The starting design is a 94-residue helical minibinder that sits against the DNA/RNA-binding protein Alba, covering a mostly helical surface and an adjoining loop.

Target sequence: MAAKQKGKGSEEKSSSTENMVFVGKKPTMSYVLACVMQLSQGANEVRVVARGRAISKAVDVVEIVRQRFMPDSVKLGEIKIGTEIIGSGDDQRNVSTIEIELKKV

Starting design: SYADRLMELLESGAYKELAEFLVAIYENVEALDELAEELEAKSKEEQKRYKRKLEEALRELERMGKYKQAEEIVRILIKLLEVLIEAKEAAENN

Predicted complex (target, then binder):
């Protein structure tokens, strides 16, 4: 529904996707760079989000950012785990989720 | 490619153009992702070459004193290459 979307889809994205990095198939370093660039150039926090098998990769991303890129300027924030239900009807299945917050010190 | 353009600017010493290129890439997430993917695909020897040229560029940008945002982006790219090189070295030891 895009009737009044001139109110900045980016602001709506900011409440759901702003400063978020959704970990998927790209190389780990692509996600690391996305986090570092956002944190280095204005963002006070970044949320790293993943589902299922990507969760291990999300932890890798966060730890590389913290340990190798920004060891004195970024800390872990809130970590949330959960479950999403995917599919419909008889094909529903549960998938684990994680959101990891990185915050500027 | 973004990596090829980066090396072209680094080799020519066109540091004003380099700074403009880096800022433009930073403002374009897809371009940034492509650059990172391209650098990761390079050989370890090529990654070391990019890193050395970026270190040279950083010193010159710092002396010029006019391109602080580009300096920060260069520092980030140097660190990216360090992590990539270390990962390849670890794989060789296994």
């Amino acid at each position: 529904m895009a009737a009044k979307q001139k109110g900045k889809g980016s602001e709506e994205k900011s409440s759901s996707t702003e400063n978020m990095v959704f970990v998927g198939k790209k190389p780990t370093m692509s996600y690391v760079l996305a986090c570092v660039m956002q944190l280095s150039q204005g963002a006070n926090e970044v949320r790293v989000v993943a589902r299922g098998r990507a969760i291990s990769k999300a932890v890798d991303v966060v730890e590389i950012v913290r340990q190798r890129f920004m060891p004195d300027s970024v800390k872990l924030g809130e970590i949330k785990i959960g479950t999403e239900i995917i599919g419909s009807g008889d094909d529903q299945r549960n998938v684990s989720t994680i959101e990891i917050e990185l915050k500027k010190v | 490619s973004y990596a090829d353009r980066l090396m072209e600017l680094l080799e020519s010493g066109a540091y004003k153009e380099l700074a403009e290129f880096l800022v433009a890439i930073y403002e374009n997430v897809e371009a940034l992702d492509e650059l990172a993917e391209e650098l990761e695909a390079k050989s370890k020897e090529e990654q070391k070459r990019y890193k050395r040229k970026l270190e040279e560029a950083l010193r010159e940008l710092e002396r010029m004193g006019k391109y602080k945002q580009a300096e920060e982006i260069v520092r980030i790219l140097i660190k990216l290459l360090e992590v990539l090189i270390e990962a390849k070295e670890a794989a060789e030891n296994n």

Binder helix 5 lays I76, L80, V83 and L84 across a nonpolar patch formed by target M29, V36, M37 and F69, while binder E86 pairs with target R68. Helix 3 reaches from target L33 and M37 to the loop residues K26 and P27, and helix 2 meets target M37 and Q41.

All structures and binding outcomes here are predicted, not measured. Each design is compared with the parent sequence, the best one up to that point.

## Design 1: K79W

The modeled complex suggests that K79W loosens binding. The helix 5 lysine rests against target F69. Tryptophan might seem a natural partner for that ring, but the variant cannot be placed reliably, so the cause is uncertain.

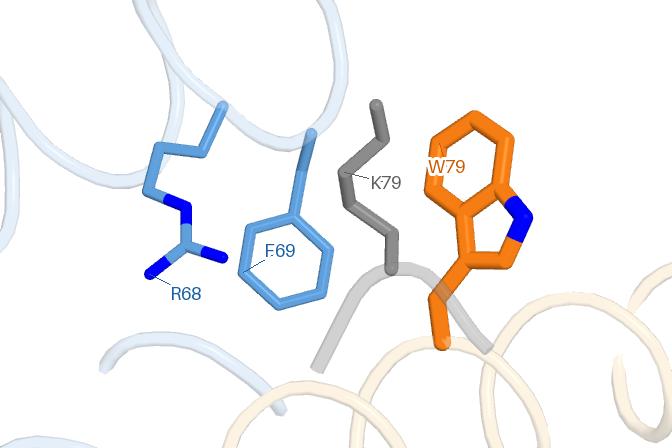
K79W near target R68 and F69, with the old side chain gray, the new one orange and target residues blue. Here and below, any dashes link polar atoms that lie close in one sampled model; only those that persist from model to model count as bonds in the text.

## Design 2: Y26Q

Introduced into helix 2, Y26Q improves predicted affinity and is carried forward. Both side chains lie against target M37 and Q41, but glutamine trades tyrosine's hydrogen bond to the M37 backbone for one to Q41. A slimmer, neutral residue may fit this partly polar edge better.

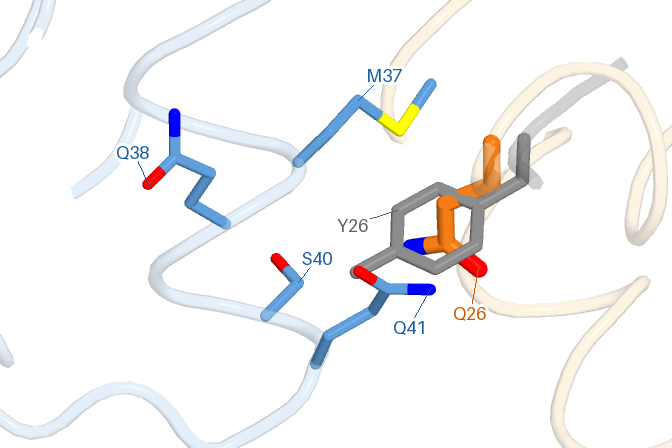
Y26Q with target M37, Q38, S40 and Q41.

## Design 3: E27G

E27G is predicted to outperform the parent sequence and is kept. The helix 2 glutamate only grazes target Q41, glycine makes no lasting contact, and binder I73 loses touch with target M37. These contacts do not explain the gain.

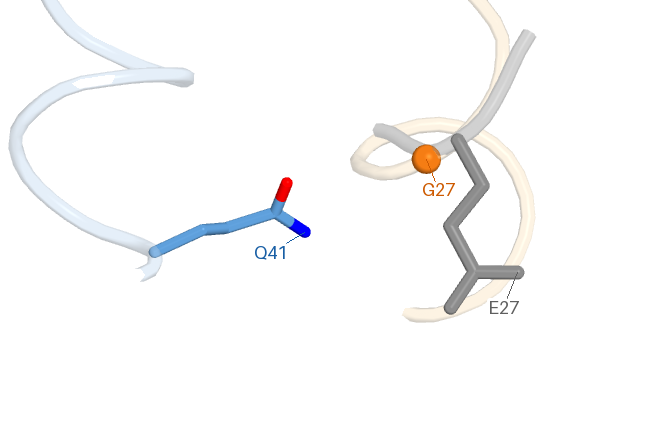
E27G beside target Q41.

## Design 4: I76V

Modeling suggests that I76V greatly loosens binding. Isoleucine on helix 5 touches target V36, M37 and F69; valine, one carbon smaller, no longer reaches F69. The nonpolar patch probably needs that extra bulk.

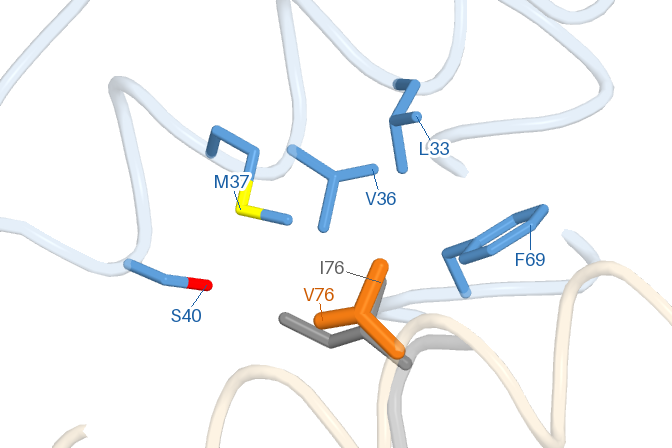
I76V among target L33, V36, M37, S40 and F69.

## Design 5: E86Y

With E86Y, computed affinity is severely compromised. The mutation removes the helix 5 carboxylate that forms a salt bridge with target R68. That loss is a plausible cause, although the variant has no dependable bound structure.

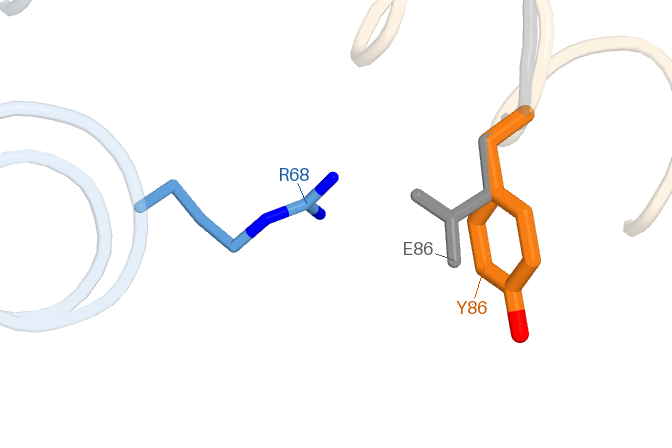
E86Y, laid onto the earlier design's pose, beside target R68.

## Design 6: K79Y

K79Y falls far below the parent sequence in predicted binding. As with tryptophan, a ring replaces the lysine lying on target F69, and the binder's placement becomes uncertain. The position may prefer a flexible chain to a rigid aromatic.

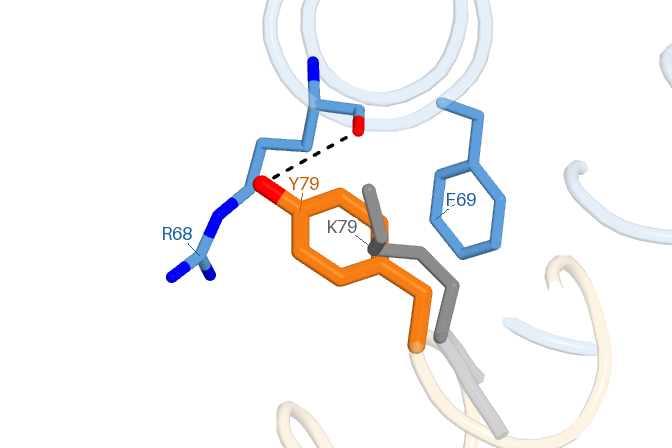
K79Y near target R68 and F69.

## Design 7: Q26K

The model indicates that Q26K weakens binding. Glutamine contacts target M37 and Q41, whereas lysine keeps only Q41, adding a backbone hydrogen bond to it. Leaving the methionine and introducing a charge may cost more than that bond returns.

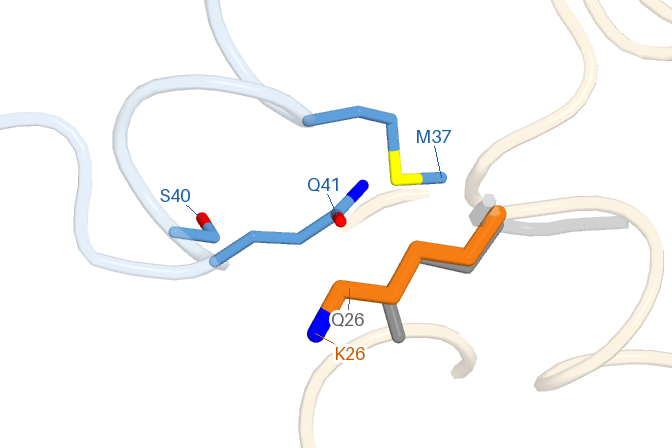
Q26K with target M37, S40 and Q41.

## Design 8: V83D/E86W

Introduced together into helix 5, V83D/E86W sharply reduces predicted affinity. Aspartate keeps valine's contacts with target M29 and R68 and forms a salt bridge to R68, but tryptophan gives up the existing bridge and finds no stable partner. Binder L80 also loses target F69, while I73 regains target M37. The E86Y result casts suspicion on position 86, though neither mutation is tested alone.

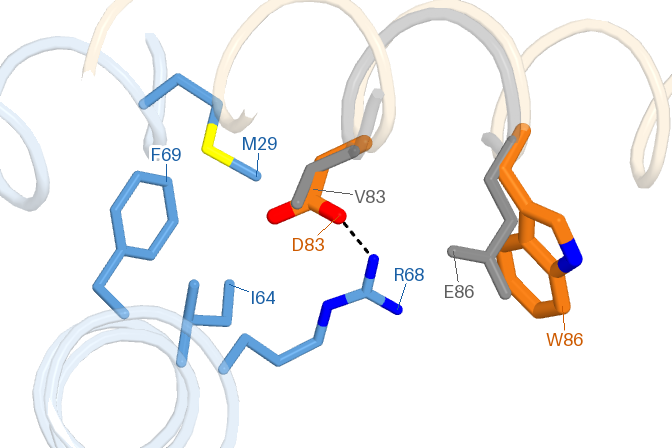
V83D/E86W with target M29, I64, R68 and F69.

## Design 9: L32S

L32S surpasses the parent sequence in predicted binding and is retained. Leucine on helix 3 presses against target L33 and M37, which serine merely brushes. Elsewhere, binder A36 gains target L33, I73 takes over from I76 on target M37, and Q26 hydrogen-bonds to that methionine's backbone. A smaller residue may let its neighbors settle more closely.

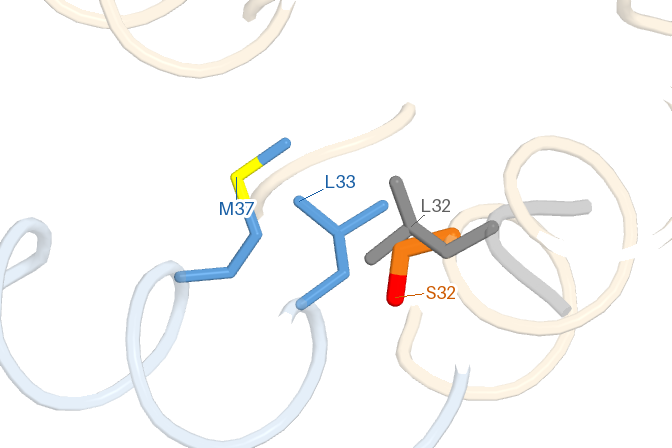
L32S beside target L33 and M37.

## Design 10: E37W/K79E

The modeled complex suggests that E37W/K79E greatly loosens binding. Tryptophan on helix 3 keeps the contact with target P27, adding one with K26 and a backbone hydrogen bond to S30. Glutamate at binder position 79 stays on target F69 and replaces a like-charge encounter with R68 by a salt bridge. These seemingly favorable contacts do not explain the loss, and neither mutation can be singled out.

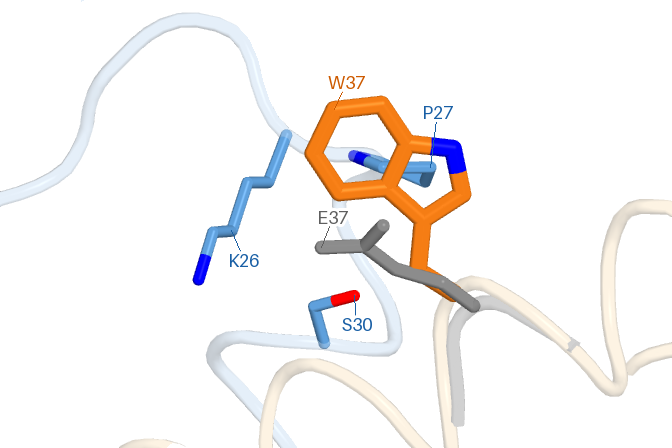
E37W with target K26, P27 and S30.

## Design 11: D33I/V83E

D33I/V83E gives a greatly improved predicted affinity, and both mutations are carried forward. On helix 3, isoleucine exchanges aspartate's salt bridge to target K26 for packing against K26, S30, Y31 and A34, plus a backbone hydrogen bond to S30. On helix 5, glutamate keeps valine's contacts with target M29 and R68, adds F69 and forms a salt bridge with R68.

Binder Q26 also shifts its hydrogen bonding from target M37 to Q38 and S40, binder V29 meets Q38, and binder E72 loses its hydrogen bond to S40. Broader nonpolar burial and the new charge pair may both help, but their shares cannot be separated.

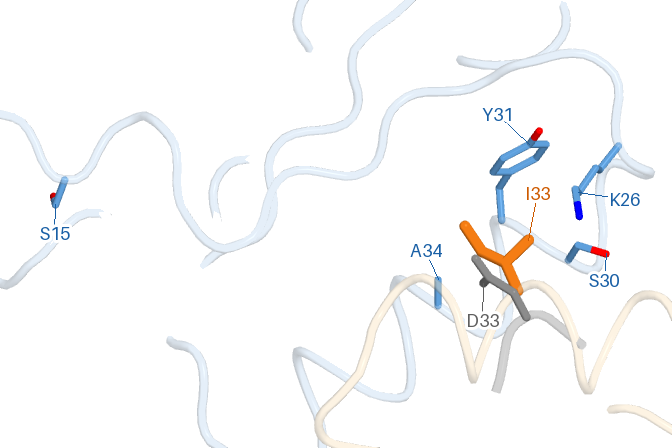
D33I among target S15, K26, S30, Y31 and A34.

## Design 12: I33W

I33W is predicted to underperform the parent sequence. Tryptophan preserves the contacts with target K26, S30 and Y31 but loses A34. A compact, branched side chain seems to fit here better than a broad, flat ring.

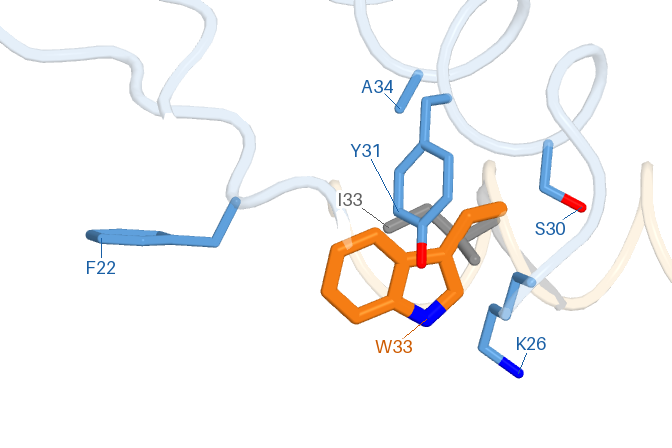
I33W among target F22, K26, S30, Y31 and A34.

## Design 13: Q26L/A36L

Modeling suggests that Q26L/A36L makes binding much weaker. Leucine at 26 retains target M37 and Q41 but cannot make glutamine's hydrogen bond to S40. Leucine at 36, on helix 3, adds target M29 to alanine's contacts with S30 and L33. Meanwhile binder E37 loses target P27, and K79 moves off target R68. Added bulk may displace the binder, though either mutation could be responsible.

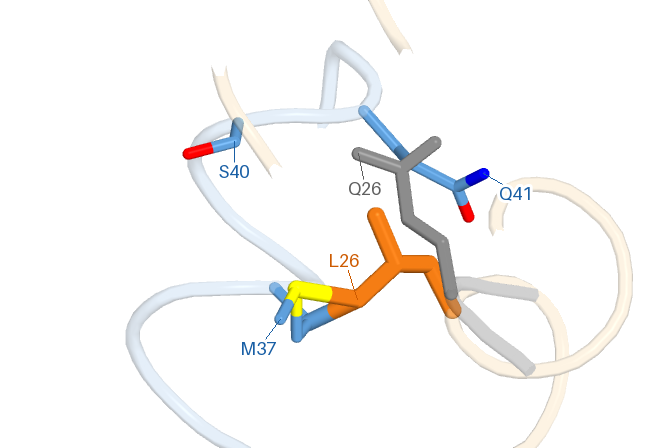
Q26L with target M37, S40 and Q41.

## Design 14: A36N

With A36N, computed affinity is essentially conserved, and alanine stays. Asparagine keeps target S30 and L33, reaches M29 and hydrogen-bonds to S30, while binder I33 loses target A34. The gains and the loss may cancel.

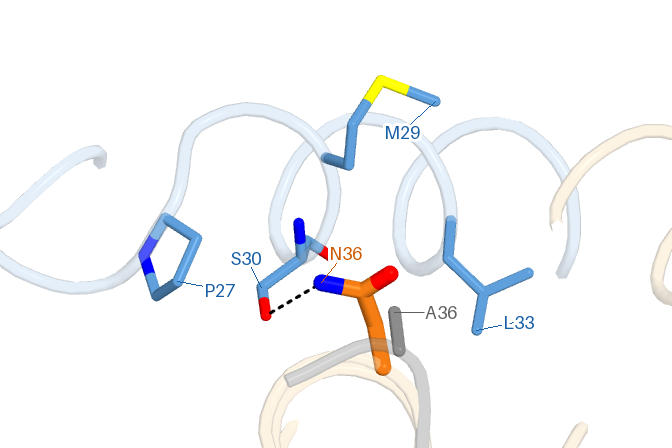
A36N with target P27, M29, S30 and L33.

## Design 15: A36W/E72N

A36W/E72N trails the parent sequence in predicted binding. Tryptophan adds target M29 to alanine's contacts, while asparagine on helix 5 gives up glutamate's contact with target S40. Binder Q26 switches its hydrogen bond from S40 to the target M37 backbone, K79 leaves target R68, and V29 gains target V21. The shift at K79 echoes the A36L pair and suggests crowding, but E72N may contribute.

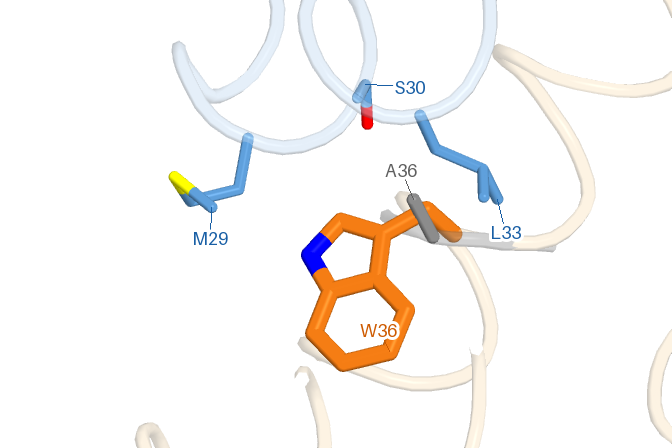
A36W with target M29, S30 and L33.

## Design 16: E37L

The model suggests that E37L leaves binding about unchanged, and it is not adopted. Leucine keeps glutamate's packing against target K26 and P27 and the backbone hydrogen bond to S30, losing the salt bridge to K26. That charge pair appears dispensable when the loop stays covered.

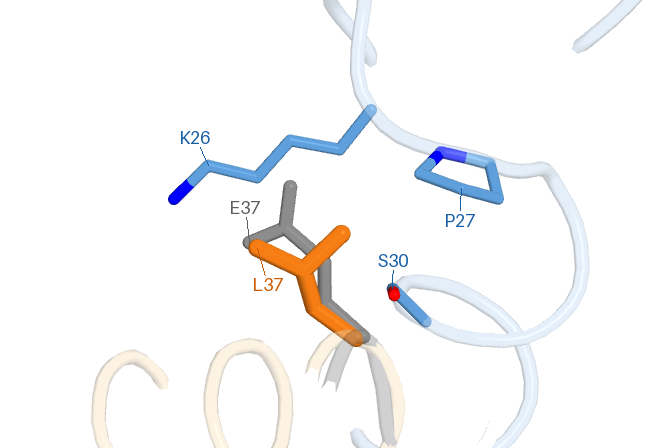
E37L with target K26, P27 and S30.

## Design 17: Q26A

Introduced into the binder, Q26A roughly conserves predicted affinity, so glutamine remains. Alanine loses the hydrogen bond to target S40 but keeps M37, Q41 and the backbone bond to Q38. Binder Q69 and I73 engage target Q41 and L77 meets target M37, while I33 loses its bond to target S30 and E83 its packing against target R68. Neighbors may compensate for the shorter side chain.

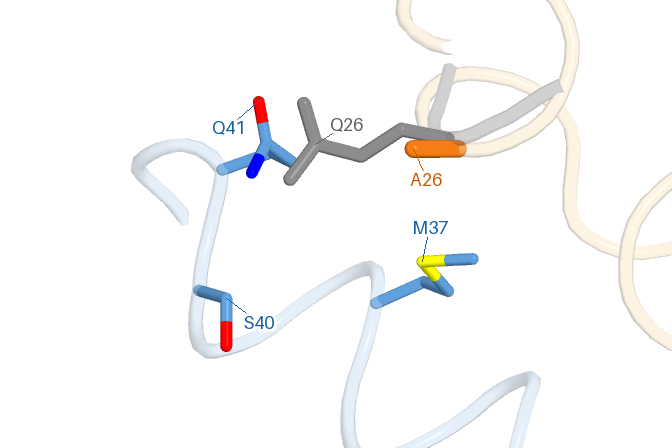
Q26A with target M37, S40 and Q41.

## Design 18: Q69R

Q69R about matches the parent sequence in predicted binding and is not kept. Both side chains only skim target Q41 from helix 5, so this position probably contributes little.

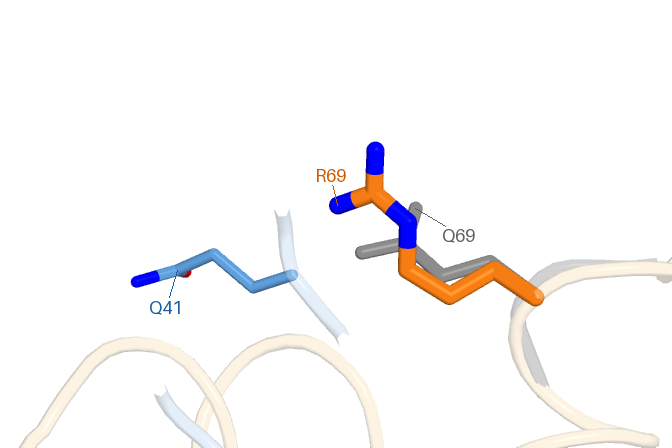
Q69R beside target Q41.

## What the predictions favor

The best sequence is design 11, which combines Y26Q/E27G/L32S/D33I/V83E. Its interface is modeled with confidence, and its predicted binding is far better than the starting design's.

Final design: SYADRLMELLESGAYKELAEFLVAIQGNVEASIELAEELEAKSKEEQKRYKRKLEEALRELERMGKYKQAEEIVRILIKLLEELIEAKEAAENN

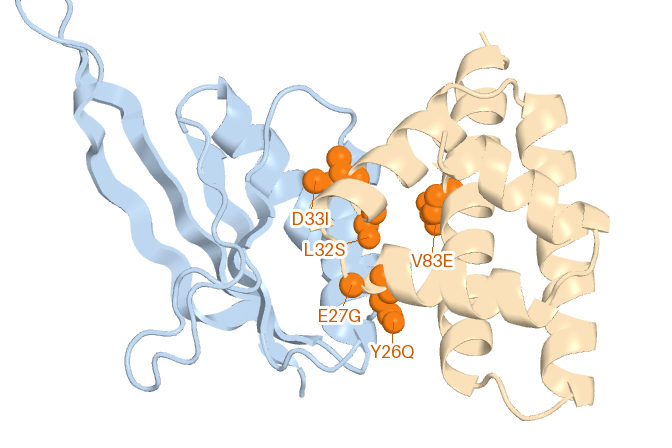
The final complex, with the target pale blue, the binder pale orange and side chains that differ from the start as orange spheres.

The predictions favor a nonpolar face on binder helix 5, where I73, I76, L77, L80 and L84 cover target M29, L33, V36, M37 and F69. Position 76 does much better with isoleucine than with valine. Beside this face, glutamates at 83 and 86 pair with target R68, and lysine is preferred at 79 despite the nearby positive charge.

On helix 3, the favored arrangement is a small serine at 32, isoleucine at 33, alanine or asparagine at 36, and glutamate or leucine at 37 to cover the target loop. On helix 2, position 26 suits glutamine or alanine, and glycine is preferred to glutamate at 27.

The models argue against aromatic residues at binder positions 26, 33, 79 and 86, and against lysine at 26. Bulky residues at 36 and tryptophan at 37 are also suspect, though they appear only in paired mutations. Overall, this surface seems to favor closely fitting side chains of modest size, with acidic partners for target R68.